# Designing a minibinder against a dipeptidylpeptidase IV N-terminal domain-containing protein

The target is a dipeptidylpeptidase IV N-terminal domain-containing protein, possibly just one domain of it. Its site combines strands and loops bearing aromatic and charged side chains.

Target sequence: MELMEPAAAAPSPAHESAAQADLRAELKESGLKICYQSCRDGNNELYVMDADGRNDHKITDTTDIRESYPHVSPDGRRVCFRTLSAHQGKWRYDVYWMNVDGSGRTSVASDATDPCWDPAGVRIMFVKRLPDSETFDYKNTGLYVHDTQTGRTEEVTDGELYHAYVPCWSPAGDWAVATVHEHAQFGHALVALDLRTGRISSLKRTAKSGCRPDLSWDGKMLCWNADDYHIFVAPFDPTSTEKNPGHAIAEAPEGGSVYYGDWSPDGRYIAYAMTPDVESSHPVTRGPWDIFVTRAEGGACVQITFDHAHNKQPDFFLPR

Starting binder, 64 residues: MIERVEKDGKLYQVDTDKFSEPFKDIARNIYDDFVGNPKLDDTLIEMMRKLIKEDKKYKKEKEK

In silico complex, binder last:
């Protein structure tokens, strides 16, 4: 028996403007897919859908493991991700990769989180947690890189960029961008690490504050959460002395929140998570969060998922 | 942002916006990983309580 009283104000395709309908039609024809996380089946798992929300299916199905934080390789064939599972009464984050169809799960590192692929789809950058740390510990010793062909792992911050989170790799392979907290030099900031030299630059002339950086696939644009209510874009130039604070391309409605932007491969779109109405929360099994897509220049956005199942961490890819 | 867990007819909640900066993303990640699985609701509640204690320690140390 379905509930008799529907949630008020939930967005749907029947209420879209012409600009929203045009965007949805473009996504339908784009060939783009989105990998994301959801708790809809009673456990956090990874899913893949077409960018317009069709053909949505889970790619993990585990009762003892929570999967999150997916990042699809540039060729669209592999996904790296984080797991959370219990080990002798203690919860531990680990990093894995697998084929994008969910097969071939392969360990990258224990006590690790926040993975992303390099531009070649060969190496995985991640955050290494201190051994035996609690899941709520924020401290770490920096960024590490795992080579999936050799199995070697090395630390790439040389002790200079600690408490780093949410890294992304520039498409030319020469920079990493990350969030840092409690850093002696940078405090709380987005920073750029020159992977050739080890030099670290603050991005505060562009991203005065914020988290969850992502770089466009041509390496020219940065998006980030300026706060819990705005996603901004701006030119990415870590060597510039010029201020360029960018502009918002997504804004939460009153009482809502937006989270994590992700560039499409062609640079035309940004996917993100949003809760348009926190009062529609389902406190037992679901959060109100859904996946949305907007044009990279801003403007109208379209809602892609409609089940309010804590749908987060979208990652665009092109299948091969 | 208000994160909620219902267990045994009681509603537990925490405003993750009230955490100090190093703990905000951690609190949201923990919630995201555990939410929606009723067998883990007690664990989620306990982890949030531990995080609140750690945040209070952090705030007290920053007052010095």
């Amino acid at each position: 028996m379905e509930l008799m009283e529907p949630a008020a104000a939930a967005p749907s395709p029947a209420h879209e403007s012409a600009a929203q309908a045009d965007l949805r039609a473009e996504l339908k024809e784009s060939g783009l897919k989105i990998c994301y996380q959801s708790c809809r089946d009673g456990n956090n798992e990874l899913y893949v859908m077409d960018a317009d929300g069709r053909n949505d299916h889970k790619i993990t199905d585990t009762t003892d493991i929570r999967e999150s934080y997916p990042h699809v390789s540039p060729d669209g064939r592999r996904v790296c991700f984080r797991t959370l599972s219990a080990h002798q009464g203690k919860w531990r984050y680990d990093v894995y990769w697998m084929n994008v169809d969910g097969s071939g799960r392969t360990s990258v590192a224990s006590d690790a989180t926040d993975p992303c692929w390099d531009p070649a789809g060969v190496r995985i950058m991640f955050v290494k947690r201190l051994p035996d740390s609690e899941t709520f510990d924020y401290k770490n010793t920096g960024l590490y890189v795992h080579d999936t062909q050799t199995g070697r792992t090395e630390e790439v911050t040389d002790g200079e960029l600690y408490h780093a989170y949410v890294p992304c790799w520039s498409p030319a392979g020469d920079w990493a961008v990350a969030t840092v907290h409690e850093h002696a030099q940078f405090g709380h900031a987005l920073v750029a690490l020159d992977l050739r030299t080890g030099r670290i630059s603050s991005l505060k002339r562009t991203a005065k504050s914020g988290c969850r950086p992502d770089l466009s696939w041509d390496g020219k644009m940065l998006c980030w959460n300026a706060d819990d209510y705005h996603i901004f874009v701006a030119p990415f130039d870590p060597t510039s002395t010029e201020k360029n604070p960018g502009h918002a391309i997504a804004e939460a409605p009153e009482g809502g929140s937006v989270y994590y932007g992700d560039w499409s491969p062609d640079g035309r779109y940004i996917a993100y998570a949003m809760t348009p109405d926190v009062e529609s929360s389902h406190p037992v099994t679901r959060g109100p969060w859904d996946i949305f897509v907007t044009r990279a220049e801003g403007g109208a956005c379209v809602q892609i998922t409609f089940d309010h199942a804590h749908n987060k961490q979208p990652d665009f890819f092109l299948p091969r | 942002m208000i994160e909620r867990v219902e267990k045994d007819g009681k509603l537990y909640q925490v405003d993750t916006d009230k955490f100090s900066e190093p703990f905000k993303d951690i609190a949201r990640n923990i919630y995201d990983d555990f939410v929606g699985n009723p067998k883990l609701d007690d664990t989620l509640i306990e982890m949030m309580r531990k995080l609140i204690k750690e945040d209070k320690k952090y705030k007290k140390e920053k007052e010095k």

All structures and changes in binding here are computed, not measured. Each mutant carries replacements in the incumbent, the best binder so far, and is compared with it.

## The binder's first strand and first helix

Problem: True or false: the E3L mutant is predicted to bind less tightly than the starting design.

Solution: False; it is predicted to bind more tightly and becomes the incumbent. Binder Glu3, in the first strand, only grazes target His310, and Leu3 has no lasting contact. Elsewhere, hydrogen bonds form from the binder's Met1 backbone to target Asp228 and from binder Asn29 to target Arg212. Leucine may help indirectly, perhaps by steadying the strand.

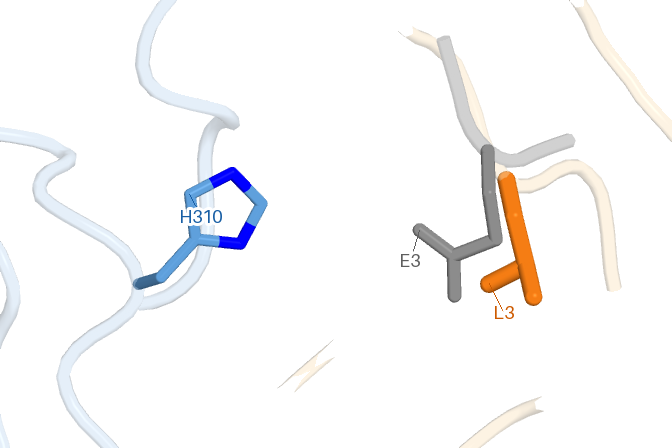
E3L beside target His310, with the old side chain gray, the new one orange and target residues blue. Only one of the repeated predictions is pictured each time, with dashes for its possible hydrogen bonds; some don't hold up in repeat predictions, and the text doesn't count them.

Problem: Is predicted binding preserved, improved, or reduced following E21Q?

Solution: Preserved, and the incumbent stays. Binder Glu21, in the first helix, rests against target His188 and hydrogen-bonds to it. Gln21 loses that bond but touches both target His181 and His188, suggesting that the charge is dispensable.

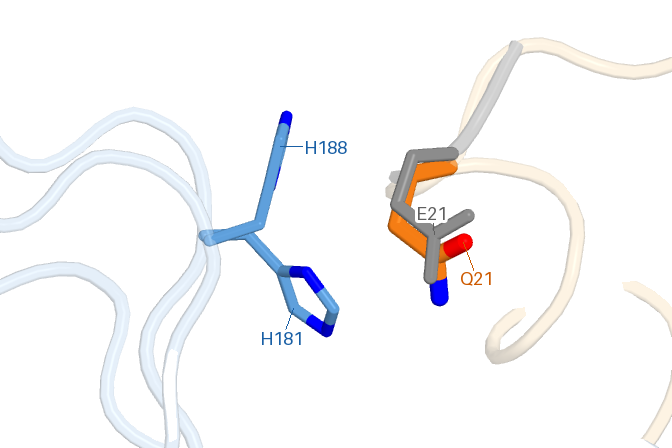
E21Q with target His181 and His188.

Problem: Is E6M/Y31F/V35I/K62V harmful or helpful?

Solution: Harmful, by prediction, so it is set aside. Binder Phe31 and Ile35 still lie against target His310, and position 6 had little contact to lose. Val62, in the second helix, gives up the salt bridge from binder Lys62 to target Glu182. That is a plausible cause, though it is not tested alone.

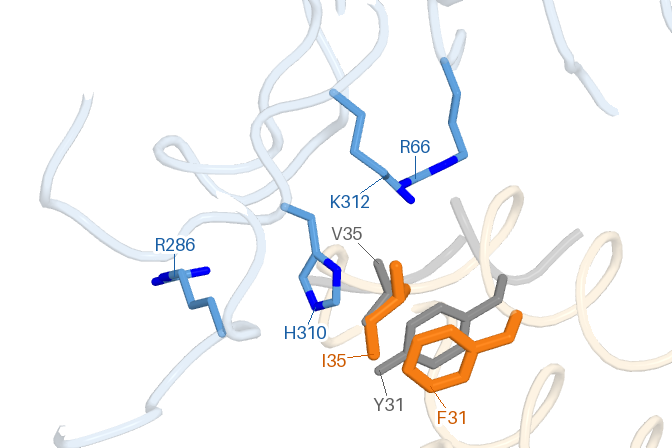
V35I and Y31F with target Arg66, Arg286, His310 and Lys312.

Problem: Is the R28E/F34Y/N37M/K50Q mutant worth synthesizing for tighter binding?

Solution: No, it is predicted to bind far worse. The mutant cannot be placed reliably, so only the old contacts offer clues. Binder Arg28 pairs with target Asp228, which glutamate could repel, and the binder's Asn37 makes hydrogen bonds to target Gly42 and Asn43 that methionine could hardly replace. Binder Phe34 and Lys50 also touch the target, so the cause may be shared.

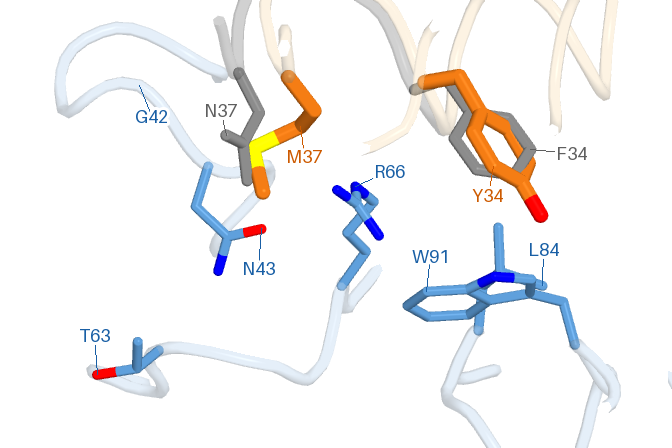
N37M and F34Y with target Gly42, Asn43, Leu84 and Trp91.

## The connecting loop and the helical face

Problem: Is it true that L40K would leave binding unaffected?

Solution: No, predicted binding drops sharply, and leucine stays. Binder Leu40, in the loop between the helices, nestles against target Arg66 and Trp91. Lys40 retains only the arginine contact, and the binder's hydrogen bonds to target Asn43 and Arg212 disappear. Lysine probably costs hydrophobic packing while bringing two positive charges together.

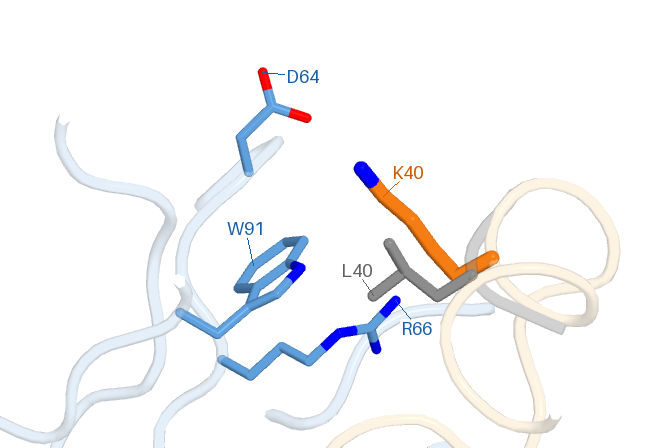
L40K with target Asp64, Arg66 and Trp91.

Problem: True or false: M1L/R4S/D33K/N37Y is predicted to bind less tightly than the incumbent.

Solution: True, far less tightly in the prediction, with no dependable bound structure. In the incumbent, Asp33 forms a salt bridge with target Arg82 and hydrogen bonds with target Ser68 and Tyr93. Lysine would turn that charge attraction into repulsion, although disturbing the contacts of binder Met1 and Asn37 may also matter.

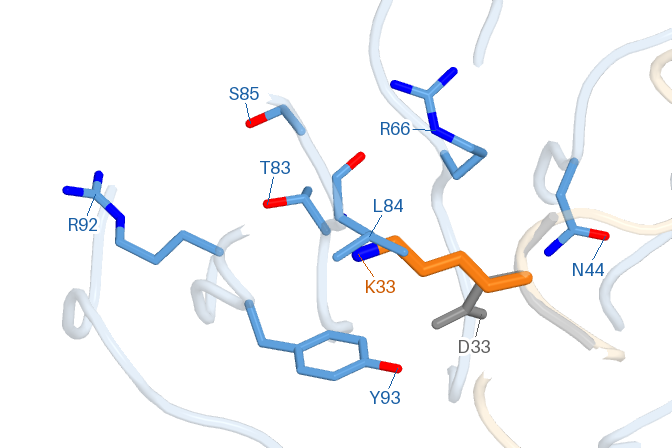
D33K, overlaid on the earlier design's pose, with target Arg66, Leu84 and Tyr93.

Problem: Is binding preserved, improved, or reduced following M1H/E6I/D25Y/D33Y?

Solution: Greatly reduced, according to the prediction, and the mutant's placement is uncertain. The tyrosines remove the charges that link binder Asp25 to target Arg212 and binder Asp33 to target Arg82. Bulky neutral rings are probably poor substitutes, but their effects cannot be separated from those of M1H and E6I.

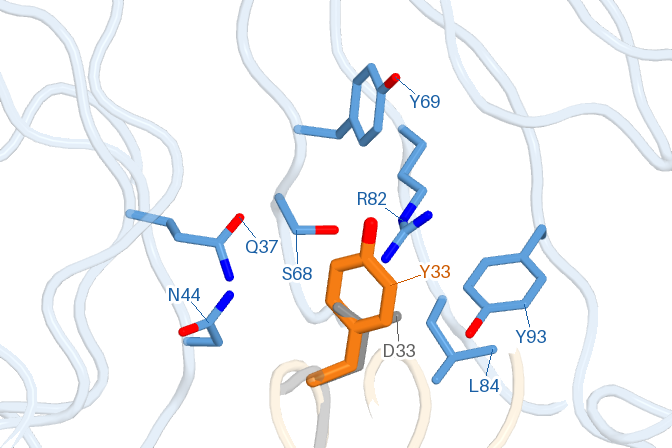
D33Y, overlaid on the earlier design's pose, with target Ser68, Arg82 and Tyr93.

Problem: Is E21Q/K24R/N29S/M47Q harmful or helpful?

Solution: Helpful, by prediction; all four replacements join E3L in the new incumbent. Binder Ser29 hydrogen-bonds to target Arg82 through both backbone and side chain, whereas Asn29 reached target Arg212. In the binder's second helix, Gln47 trades methionine's packing against target Trp91 and Phe136 for a hydrogen bond to target Thr135. Binder Gln21 keeps the bond to target His188, and position 24 still has no steady partner.

Nearby, binder Asp32 gains a hydrogen bond to target Tyr69, while binder Asp33 loses one to target Tyr93. The rearranged polar network may explain the gain, but no single replacement can take the credit.

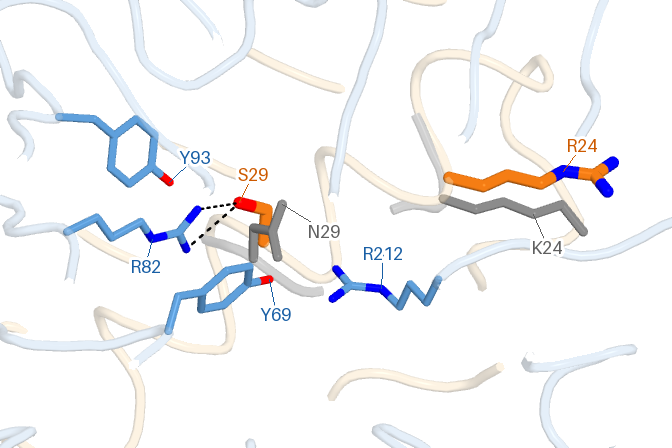
N29S and K24R with target Tyr69, Arg82, Tyr93 and Arg212.

## The strand edge and the hydrophobic patches

Problem: Is I2L/E6S/G36A/P38I worth synthesizing if the goal is tighter binding?

Solution: No, it is expected to bind far worse, and no trustworthy complex emerges. The incumbent's Ile2 and Glu6 make backbone hydrogen bonds to the target loop spanning Glu279 to His282, while its Gly36 and Pro38 only brush the target. These contacts do not explain the loss well. Replacing glycine and proline may reshape the binder's loop.

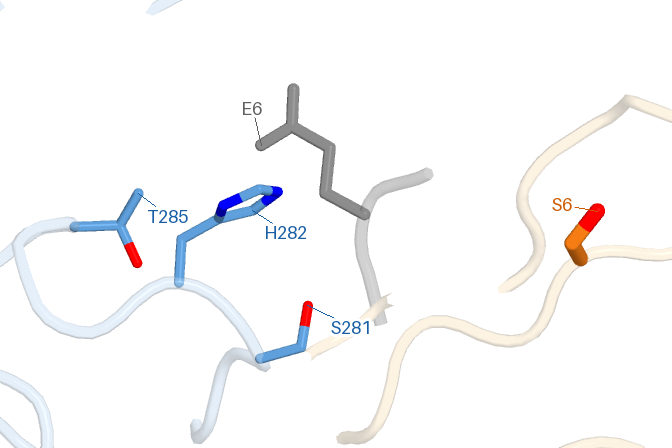
E6S, overlaid on the earlier design's pose, with target Ser281, His282 and Thr285.

Problem: Is it true that E6M/S29D/F34W/E54A would leave binding unaffected?

Solution: No, computed binding falls steeply. Binder Asp29 exchanges serine's bonds to target Arg82 for a salt bridge to target Arg212 and a hydrogen bond to target Tyr69, which binder Asp32 no longer contacts. Binder Met6 loses the backbone bonds to target Ser281 and His282, and binder Ala54 scarcely reaches target Phe136. Binder Trp34 keeps the old packing and adds target Thr135. The new contacts apparently fail to make up for those lost.

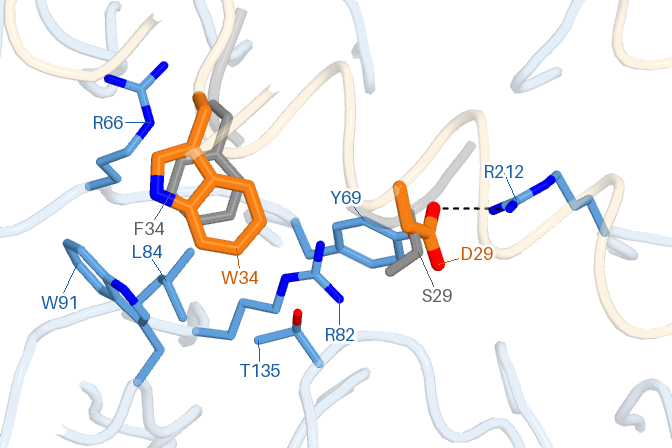
S29D and F34W with target Tyr69, Arg82, Leu84, Trp91, Thr135 and Arg212.

Problem: True or false: I26S/F34L/G36N/K50L is predicted to bind less tightly than the incumbent.

Solution: True; the predicted loss is large, and the bound arrangement is unresolved. Binder Ile26 normally sits against target Phe136 and Tyr138, and binder Phe34 against target Leu84 and Trp91. Smaller side chains may leave both patches poorly covered. The binder's loop also loses Gly36 again, and its Lys50, another partner of target Phe136, changes too.

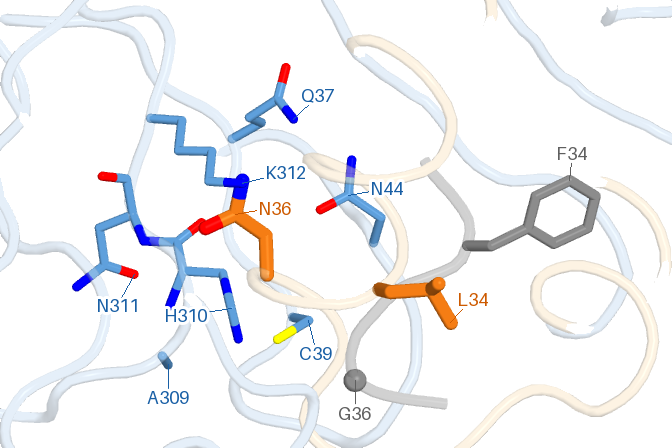
G36N and F34L, overlaid on the earlier design's pose, with target Gln37, Cys39, Asn44 and His310.

## The charged face of the first helix and its neighbours

Problem: Is binding preserved, improved, or reduced following L3F/E6K/D32L/Y58L?

Solution: Predicted binding is much reduced, with no reliable placement. Binder Asp32 hydrogen-bonds to target Tyr69 and Tyr260 and pairs with target Lys312, while binder Tyr58 hydrogen-bonds to target Glu182. Leucine side chains can do none of this, which may explain the decline, though the two strand replacements could contribute.

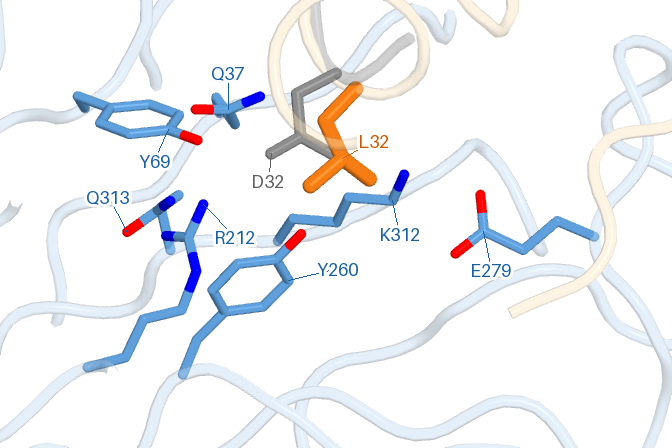
D32L, overlaid on the earlier design's pose, with target Gln37, Tyr69, Tyr260 and Lys312.

Problem: Is R28V/V35L/G36T/N37S harmful or helpful?

Solution: Very harmful in the prediction, which leaves the new contacts unknown. In this incumbent, Arg28 lies against target Tyr259 and forms a salt bridge with target Glu279; valine lacks both the reach and the charge. The other replacements alter the binder loop that meets target His310, Gly42 and Asn43. Either region could account for the loss.

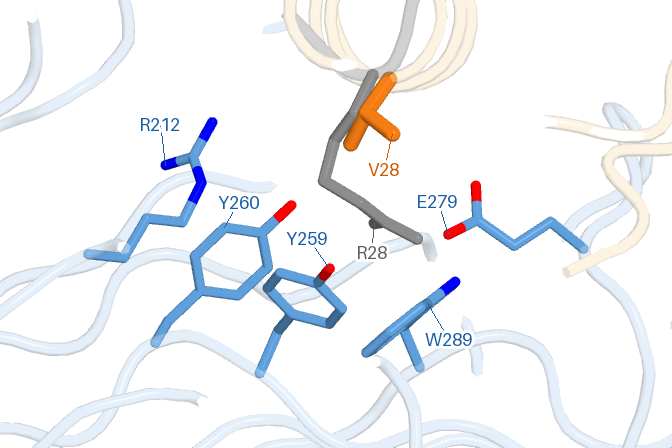
R28V, overlaid on the earlier design's pose, with target Arg212, Tyr259 and Glu279.

Problem: Is M1R/R4K/I26F/D32S worth synthesizing for tighter binding?

Solution: No, it is predicted to bind worse. Binder Arg1 hydrogen-bonds to target Ser257 but loses methionine's broad packing, and binder Lys4 loses backbone pairing with target Glu279 and Ser281. Binder Ser32 bonds to target Gln37 and Lys312, without aspartate's salt bridge or tyrosine partners. Binder Phe26 adds a contact with target Tyr93, seemingly too little to compensate.

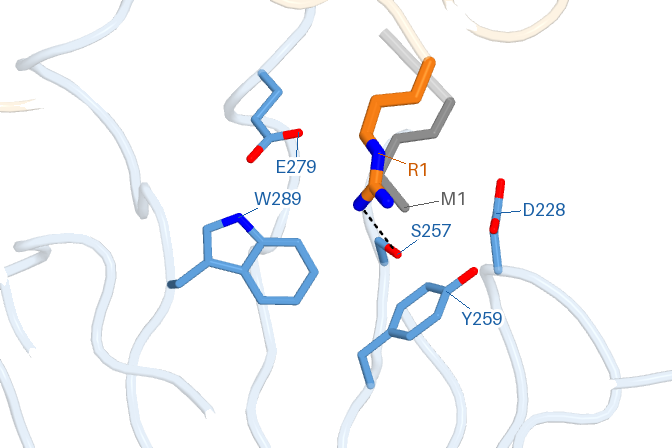
M1R with target Asp228, Ser257, Tyr259 and Glu279.

Problem: Is it true that L3M/D25S/R28Y/D33F would leave binding unaffected?

Solution: No, modelled binding drops greatly, and no convincing complex is found. The binder's first helix gives up the charges that pair with target Arg212, Glu279 and Arg82. Losing this charge matching is a likely cause, although binder Leu3, which now touches target Glu279, also changes.

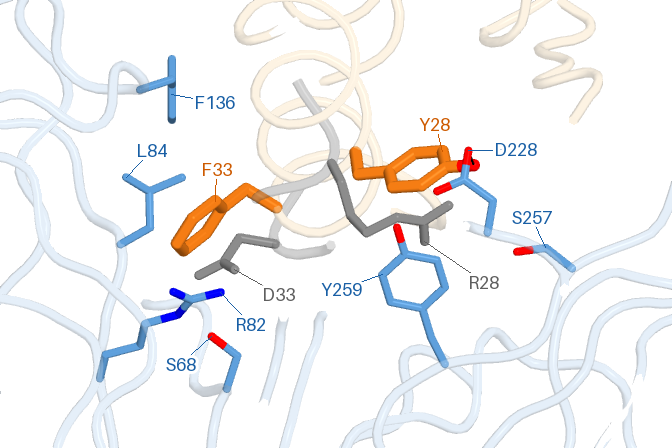
D33F and R28Y with target Ser68, Arg82, Leu84 and Tyr259.

Problem: True or false: L3M/R4Q/I30K/V35N is predicted to bind less tightly than the incumbent.

Solution: True, by a wide predicted margin, and its position on the target is unclear. Binder Ile30 rests on target Thr135 and Phe136, and binder Val35 on target Ser281 and His310. Charged or polar replacements may suit this packing poorly, while L3M and R4Q could unsettle the binder's strand beside target Glu279.

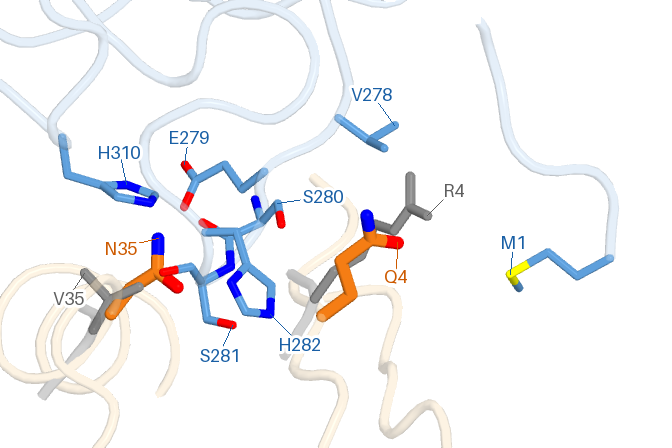
R4Q and V35N, overlaid on the earlier design's pose, with target Val278, Glu279, Ser281 and His310.

## The whole interface

The best design carries E3L/E21Q/K24R/N29S/M47Q. It is predicted to bind far better than the start, and its interface is modelled with confidence.

Final sequence: MILRVEKDGKLYQVDTDKFSQPFRDIARSIYDDFVGNPKLDDTLIEQMRKLIKEDKKYKKEKEK

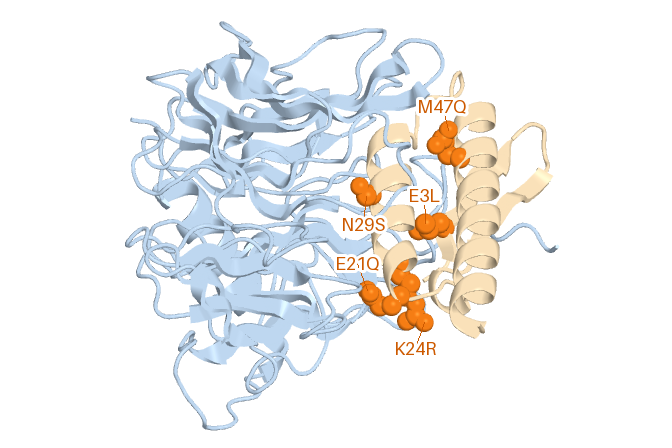
The final complex, with the target pale blue, the binder pale orange and side chains that differ from the start as orange spheres.

The predictions favor a first helix that matches the target's charges: binder Asp25, Arg28, Asp32 and Asp33 face target Arg212, Glu279, Lys312 and Arg82, respectively. Around them, they favor hydrophobic side chains, with binder Ile26 and Ile30 on target Phe136, and binder Phe34 and Leu40 on target Trp91.

At the binder's N-terminus, the favored design has Met1 for packing, leucine rather than glutamate at position 3, and a strand paired with the backbone of target Glu279 and Ser281. Neutral polar Ser29 and Gln47 in the binder are favored as part of a group, while its position 21 accepts glutamate or glutamine.

The clearest thing to avoid is lysine at binder position 40. The predictions also disfavor mutants that remove the binder's salt bridges, replace its Gly36 or Asn37, or make its hydrophobic contacts polar, although those lessons rest on replacements made in combination.